# Substitutions in a minibinder against a Kutzneria M41 peptidase domain

The target was a peptidase M41 domain-containing protein from Kutzneria, and the sequence used may represent a single domain of it. Its binding site comprised the edge and face of a β-sheet, together with the adjacent helices. The binder was a 68-residue minibinder with three helices and one strand.

Target sequence: MSRNRADVEDVRPIVAAHEVGHLIAFQLADVKIIEVRLFGSRIRAEGYVQADVDPPRDAAQAHAVLVGVFAGVAAGHRWCDRHGLTHLVGEDVHDRVAYRDLRRKPLFRDVDRAEAVADARRLVRRHWSRIERLAPVLAARGFLPPDAS

Starting binder sequence: MEELKKLFESMSPEIREQLLRALESIASNDSSNIYIFSAGSDSPFLYIVNELIKDKEKLKKFIKEVKE

Backbone model:
């Protein structure tokens, strides 16, 4: 069995699921989403969500934003698990950079990381049908509108 | 700045176009608190974004210079 590396298979659906996880979580957090894009080759796809997440209005929104930071990898991992795929190495490197920066700021620094991670996984499970539907659209189209549902 | 410009010039036309689109979107947005959330390993694309996203003056200068 040699199907254990992303660069021998099409990684676009995995990257797309990751970005849709961010999109849905940030919609639920009621923050301004600017852009959702996916580009590159099927073996080296990249994607991003661009959003205005700081400052949060209150503690609840701060928590929801950090849930959204973890929702990307939660969605990407669930996509892989449900399709018998190996998780992408380094999938969330840039999200972890954003998390480290945000967690230093007022309200964000009071959010319990383990709780936010758990909430991200629950959010992804709760919204899985949307993720499964939107990820192929993002992968095929290369973008989604911020209000996609 | 010259490091970032050399890295930009080394990219394919498609990736250069996508990067400029992302940077112009950031530069045209009046908010100072935009973040990028992304799937992927470290790449020249995201490296440039992360170097510029928090410094709007450097970002605008970069865009101007690579369009010359």
């Amino acid at each position: 069995m040699s199907r254990n590396r992303a660069d021998v298979e099409d990684v676009r659906p995995i990257v797309a699921a990751h970005e849709v996880g961010h999109l849905i979580a940030f919609q639920l957090a009621d923050v301004k989403i600017i852009e959702v894009r996916l580009f590159g080759s099927r073996i080296r796809a990249e994607g991003y969500v661009q959003a205005d997440v700081d400052p949060p209005r209150d503690a609840a929104q701060a928590h929801a934003v950090l849930v959204g930071v973890f929702a990307g990898v939660a969605a990407g991992h669930r996509w892989c698990d449900r399709h018998g795929l190996t998780h992408l190495v380094g999938e969330d490197v840039h999200d972890r950079v954003a998390y480290r920066d945000l967690r230093r700021k007022p309200l964000f620094r009071d959010v319990d990381r383990a709780e936010a991670v758990a909430d991200a996984r629950r959010l992804v499970r709760r919204h899985w049908s949307r993720i499964e539907r939107l990820a192929p659209v993002l992968a095929a189209r290369g973008f989604l509108p911020p209000d996609a549902s | 700045m010259e490091e970032l410009k050399k890295l930009f010039e080394s990219m394919s036309p498609e990736i250069r176009e996508q990067l400029l689109r992302a940077l112009e979107s950031i530069a045209s947005n009046d908010s100072s608190n935009i973040y990028i959330f992304s799937a992927g390993s470290d790449s020249p694309f995201l490296y440039i974004v992360n170097e510029l996203i928090k410094d709007k003056e450097k970002l605008k200068k970069f865009i101007k210079e690579v369009k010359e």

All structures and effects on binding described here were computed, and none has been tested experimentally. In each round, substitutions were made in the running best binder, and the variant was compared with it.

## The binder strand and its adjoining loop

Round 1 combined F37Y and D42Y, and predicted binding was unchanged. Binder F37, on the strand, had occupied a largely hydrophobic pocket formed by target H22, F26, V53, V69, A98 and L102, while its backbone paired with target V49. The tyrosine instead lay against target Y48, with a backbone hydrogen bond to target D95, and binder Y35 lost its hydrogen bond to target D101. Binder loop position 42 made no persistent contact as either residue. The new contacts may have offset those lost, and the starting design was retained.

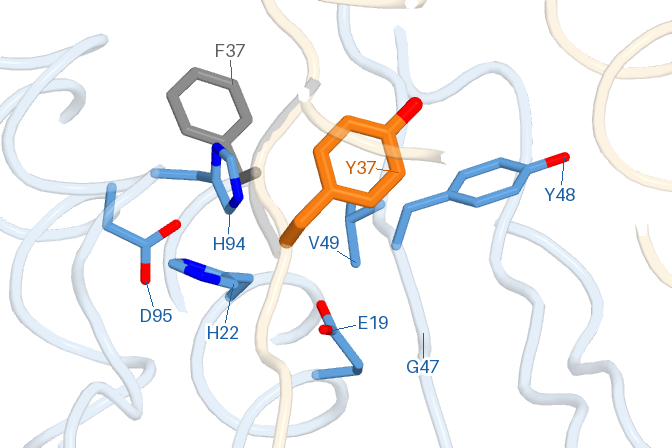
F37Y is shown near target H22, Y48, V49 and D95, with the old side chain in gray, the new one in orange and target residues in blue. Only one of the repeated predictions is pictured each time, with dashes for its possible hydrogen bonds; the text counts only contacts that most of the models share.

In round 2, F37P reduced predicted binding. The variant could not be placed reliably on the target. Proline lacks an amide hydrogen and constrains the backbone, so it probably interfered with strand pairing at target V49, in addition to removing the aromatic ring.

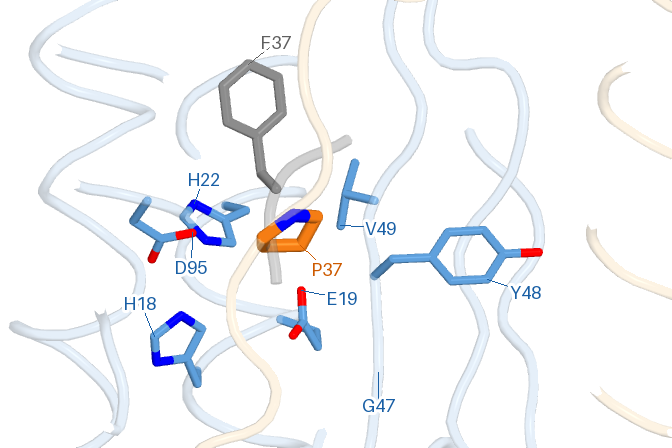
F37P is shown with target H22, Y48, V49 and D95.

Round 3 tested F37Y alone, which had no appreciable effect on predicted binding. The tyrosine again exchanged the pocket for target Y48, and its backbone hydrogen-bonded to target H18 and D95. Binder R21 lost its salt bridge to target E35, and binder Y35 loosened its hold on target A98 and D101. Tyrosine was thus tolerated without the accompanying loop substitution, but phenylalanine was kept.

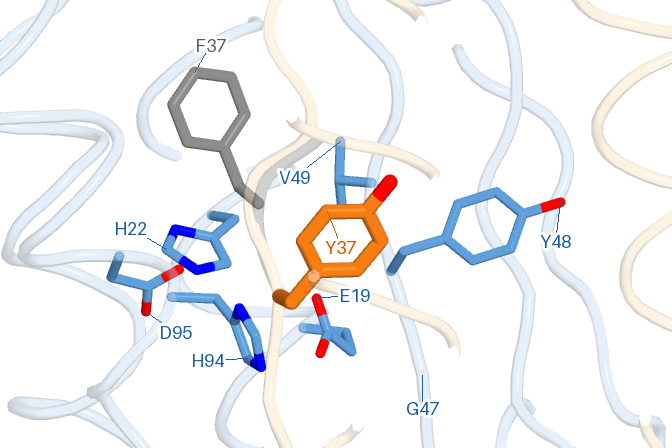
F37Y is shown among target H22, Y48, V49 and D95.

The pairing of Q18E and S38R in round 4 was disfavored by the calculation. Binder Q18, on the second helix, had contacted target R37 and F39. Binder S38, just beyond the strand, had rested against target Y48 and hydrogen-bonded to target G47 and D95. No dependable binding geometry emerged for the variant. Arginine may have been too large for the serine's position, although the two substitutions were not separated.

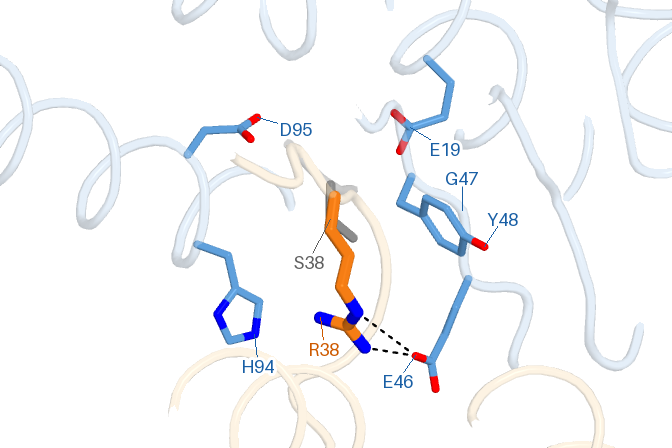
S38R is shown beside target G47, Y48 and D95.

## The face of the target sheet

In round 5, I34H left predicted binding essentially the same and was not retained. At the start of the binder strand, histidine preserved the isoleucine's packing against target I34 and Q50 and added hydrogen bonds to target Q50 and D52. Binder F37 lost contact with target L102. Surface hydrogen bonds compete with water, which may explain why the added ones brought no net gain.

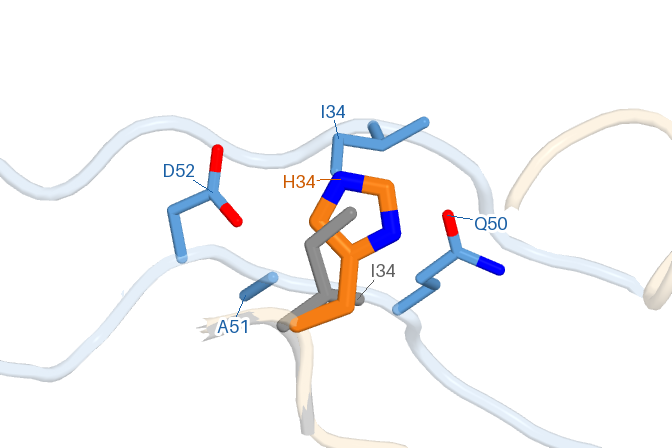
Binder I34H is shown with target I34, Q50 and D52.

Round 6 introduced Q18N, which improved predicted binding and became part of the running best. Like the glutamine, this second-helix asparagine hydrogen-bonded to target R37 and lay against target F39. Elsewhere, binder F37 no longer touched target L102. The contacts did not explain the gain, though a shorter amide side chain might sacrifice less flexibility in making the same interactions.

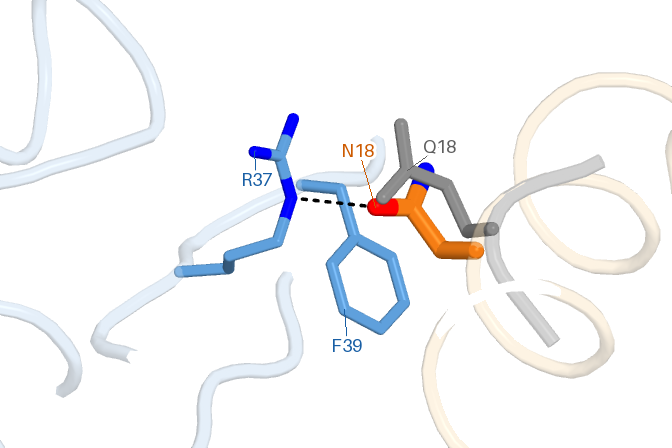
Q18N is shown next to target R37 and F39.

## The strand pairing and its neighboring pocket

In round 7, I34E with F37Y was predicted to destabilize the complex. The glutamate still touched target I34 and hydrogen-bonded to target Q50, but the isoleucine's packing against target Q50 and D52 was gone. This time the tyrosine stayed in the pocket and remained paired with target V49. Because F37Y alone had been neutral, a negative charge near target D52 was a plausible cause. That test preceded Q18N, however, and burying the tyrosine hydroxyl could also have carried a cost.

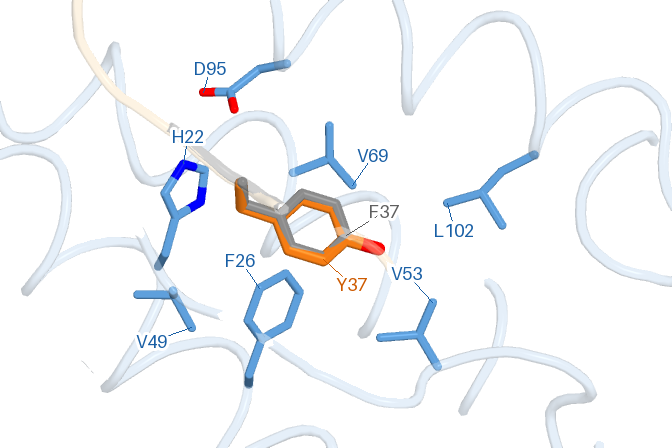
F37Y is shown with target H22, F26, V49, V53 and V69.

Round 8 combined F37I and F45Y, and predicted binding was greatly reduced. Binder F45, on the third helix, had packed against target F39 and Y48, while binder F37 had filled the pocket. The modeled arrangement of the variant was too uncertain to interpret. A smaller, branched residue in the pocket, a new hydroxyl among the aromatic rings, or both could have been responsible.

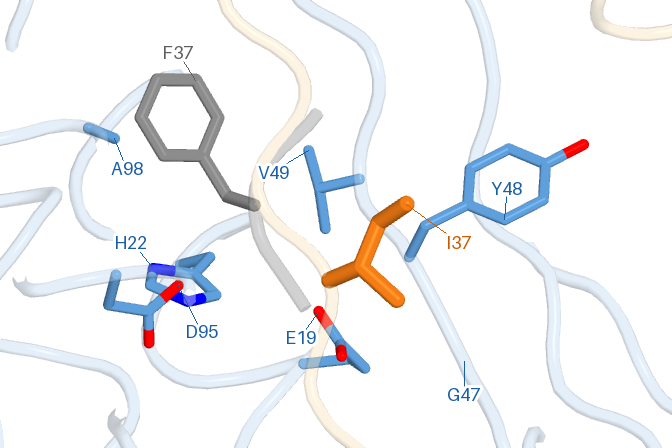
F37I is shown near target H22, V49, D95 and A98.

The calculation was indifferent to I36V in round 9, so isoleucine remained. On the binder strand, valine kept the contact with target Y48 but no longer reached target Q50. Binder I34 lost its contact with target D52, whereas binder S41 gained one with target V93. Both residues are β-branched and suit a strand, which probably made the exchange easy to accommodate.

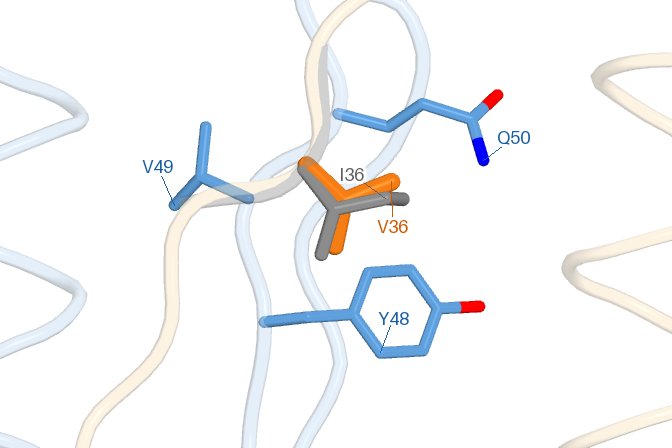
I36V is shown alongside target Y48, V49 and Q50.

In round 10, F37N reduced predicted binding. The asparagine made neither the pocket contacts nor the backbone pairing with target V49, and only grazed target residues such as E19, E46 and G47. Binder Y35 also disengaged from target D101. A small polar amide appeared to be a poor replacement for the broad nonpolar surface of the ring.

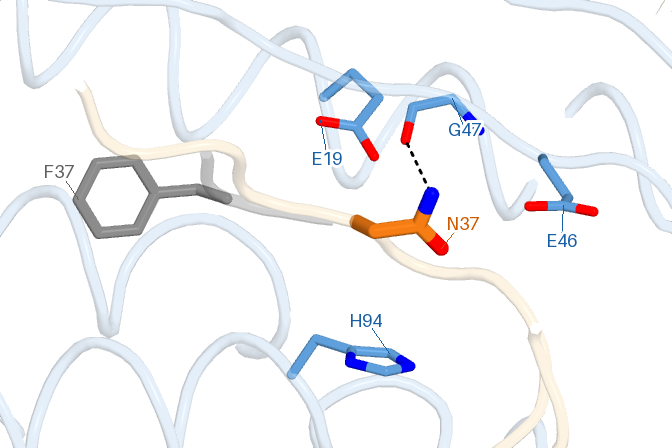
F37N is shown with target E19, E46, G47 and H94, with the old binder superimposed on the new pose.

Round 11 paired E14N with F37V, a combination that the calculation disfavored. Binder E14, on the second helix, had lain against target F39 and hydrogen-bonded to the backbone of target G40, whereas asparagine scarcely reached either. Valine at binder position 37 touched target H22 and D95 but lost the rest of the pocket and the pairing with target V49. Both side chains had been shortened, and either could have contributed.

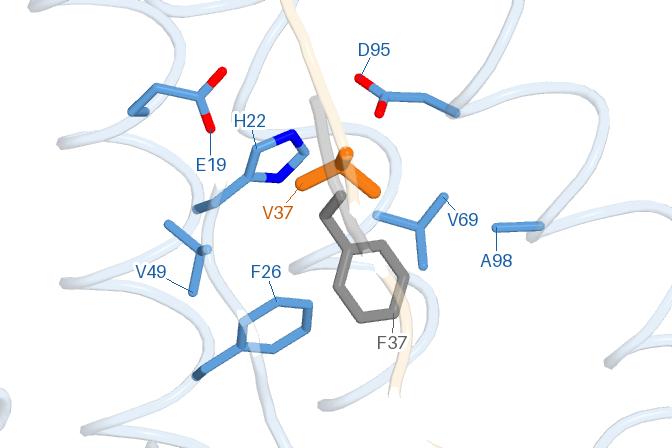
F37V is shown among target H22, F26, V69 and D95.

## The second helix and the following loop

In round 12, E14L was predicted to destabilize the complex. Leucine gave up the glutamate's packing against target F39 and made only marginal contact with target G40, while binder I34 lost contact with target D52. A hydrocarbon side chain cannot accept a hydrogen bond from the target backbone, suggesting that this position benefited from glutamate's combination of reach and a polar tip.

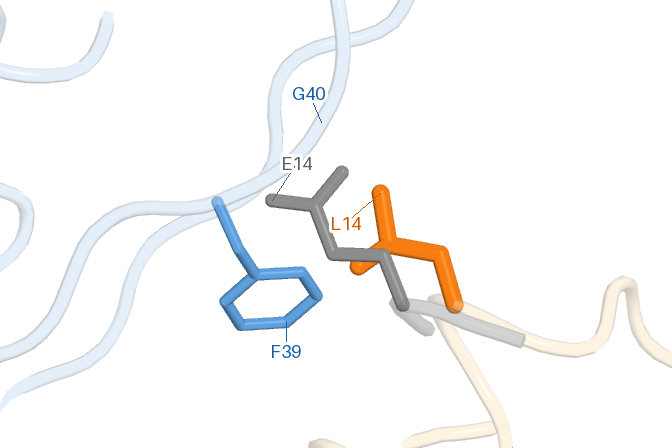
E14L is shown beside target F39 and G40.

Round 13 introduced I15R and I36R, which sharply reduced predicted binding. Binder I15 had contacted target F39, and binder I36 had contacted target Y48 and Q50. The variant had no well-defined placement. Long, charged side chains probably fitted these packing sites poorly, but their individual effects were not resolved.

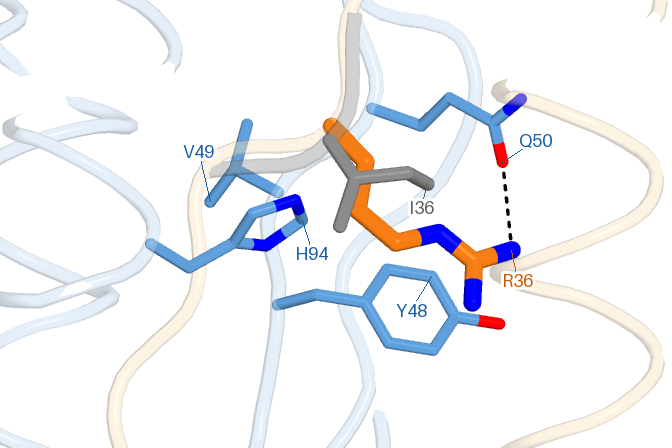
I36R is shown with target Y48, Q50 and H94.

In round 14, N29Q greatly improved predicted binding and was carried forward. The asparagine, in the loop before the binder strand, had only brushed target I34. Glutamine, longer by a methylene group, packed against that residue and hydrogen-bonded to target K32. Farther away, the backbones of binder I36 and G40 gained hydrogen bonds to target H94, and binder S41 met target V93. The added reach may have secured the loop and helped seat the segment that follows it.

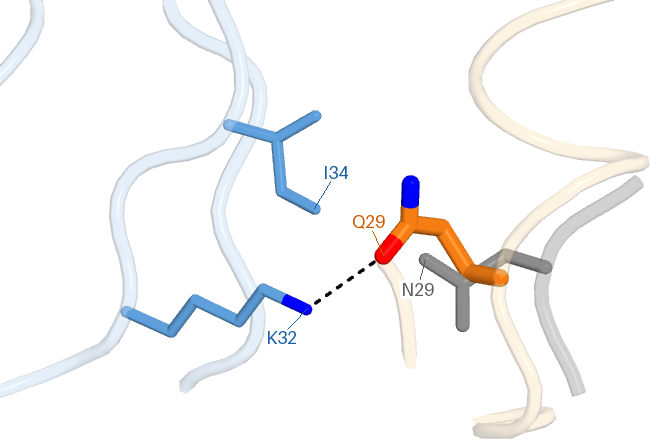
N29Q is shown next to target K32 and I34.

## The third helix and the strand

The L46M substitution in round 15 was strongly disfavored by the calculation. Methionine, on the binder's third helix, contacted target H94 just as leucine had. However, the backbone hydrogen bonds from binder I36 and G40 to target H94 disappeared, as did the contact between binder S41 and target V93, although binder E14 gained packing against target F39. The branched leucine may have held this region in a geometry that the more flexible methionine did not support.

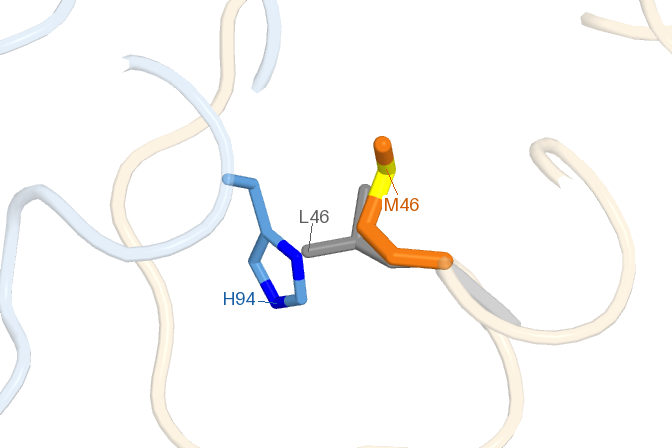
L46M is shown with target H94.

Round 16 combined I34V and F37R, and predicted binding was greatly reduced. The binder shifted on the target, and the valine retained contact only with target Q50. The arginine lay outside the pocket, engaging target H18, E91 and the backbone of G47. Binder Y35 lost its pairing with target A51, its packing against target V53 and its hydrogen bond to target D101. The cost of burying a charge plausibly displaced the strand, though a contribution from I34V could not be excluded.

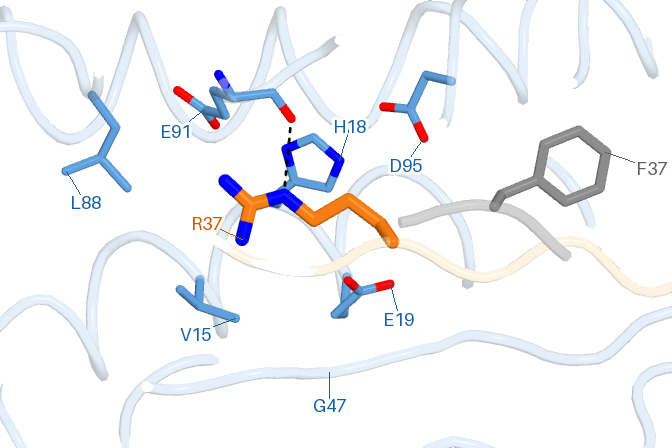
F37R is shown with target H18, G47, E91 and D95, with the old binder superimposed on the new pose.

In round 17, S10K together with I36V was predicted to stabilize the complex, and both were retained. Binder position 10, on the first helix, had no persistent target contact before or after. Valine preserved the isoleucine's packing against target Y48 and Q50 and its backbone hydrogen bond to target H94. The contacts therefore offered no explanation. I36V alone had been neutral, but in a binder lacking N29Q, so the gain could not be assigned to either substitution.

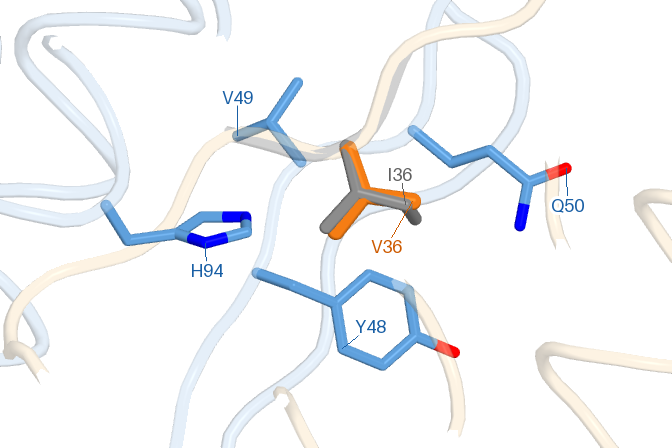
I36V is shown near target Y48, Q50 and H94.

## The interface as a whole

The best design overall carried S10K, Q18N, N29Q and I36V. Its predicted binding was greatly improved over the start, and its interface was modeled with confidence.

Final binder sequence: MEELKKLFEKMSPEIRENLLRALESIASQDSSNIYVFSAGSDSPFLYIVNELIKDKEKLKKFIKEVKE

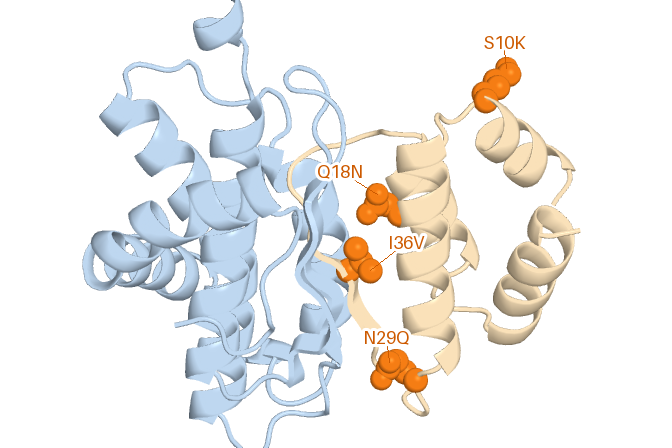
The final complex is shown with the target in pale blue, the binder in pale orange and the side chains that differ from the start as orange spheres.

The predictions favored a binder strand that extended the target sheet, with binder Y35 and F37 pairing with target A51 and V49. Binder position 37 was best served by an aromatic ring: phenylalanine filled the hydrophobic pocket, and tyrosine alone was tolerated. Isoleucine or histidine suited binder position 34, and isoleucine or valine suited position 36.

Around the strand, the calculation preferred binder Q29 reaching target I34, binder L46 against target H94, and binder E14 and N18 beside target F39. The hydrogen bonds from binder N18 to target R37 and from binder Q29 to target K32 were absent from the final model, making their packing the more consistent feature. Binder I15 and F45 supplied further nonpolar contact with target F39.

The predictions argued against proline or asparagine at binder position 37, leucine at 14 and methionine at 46. On the weaker evidence of paired substitutions, they also discouraged aliphatic residues or arginine at 37, glutamate at 34, and arginine in place of the packed residues at 15, 36 and 38.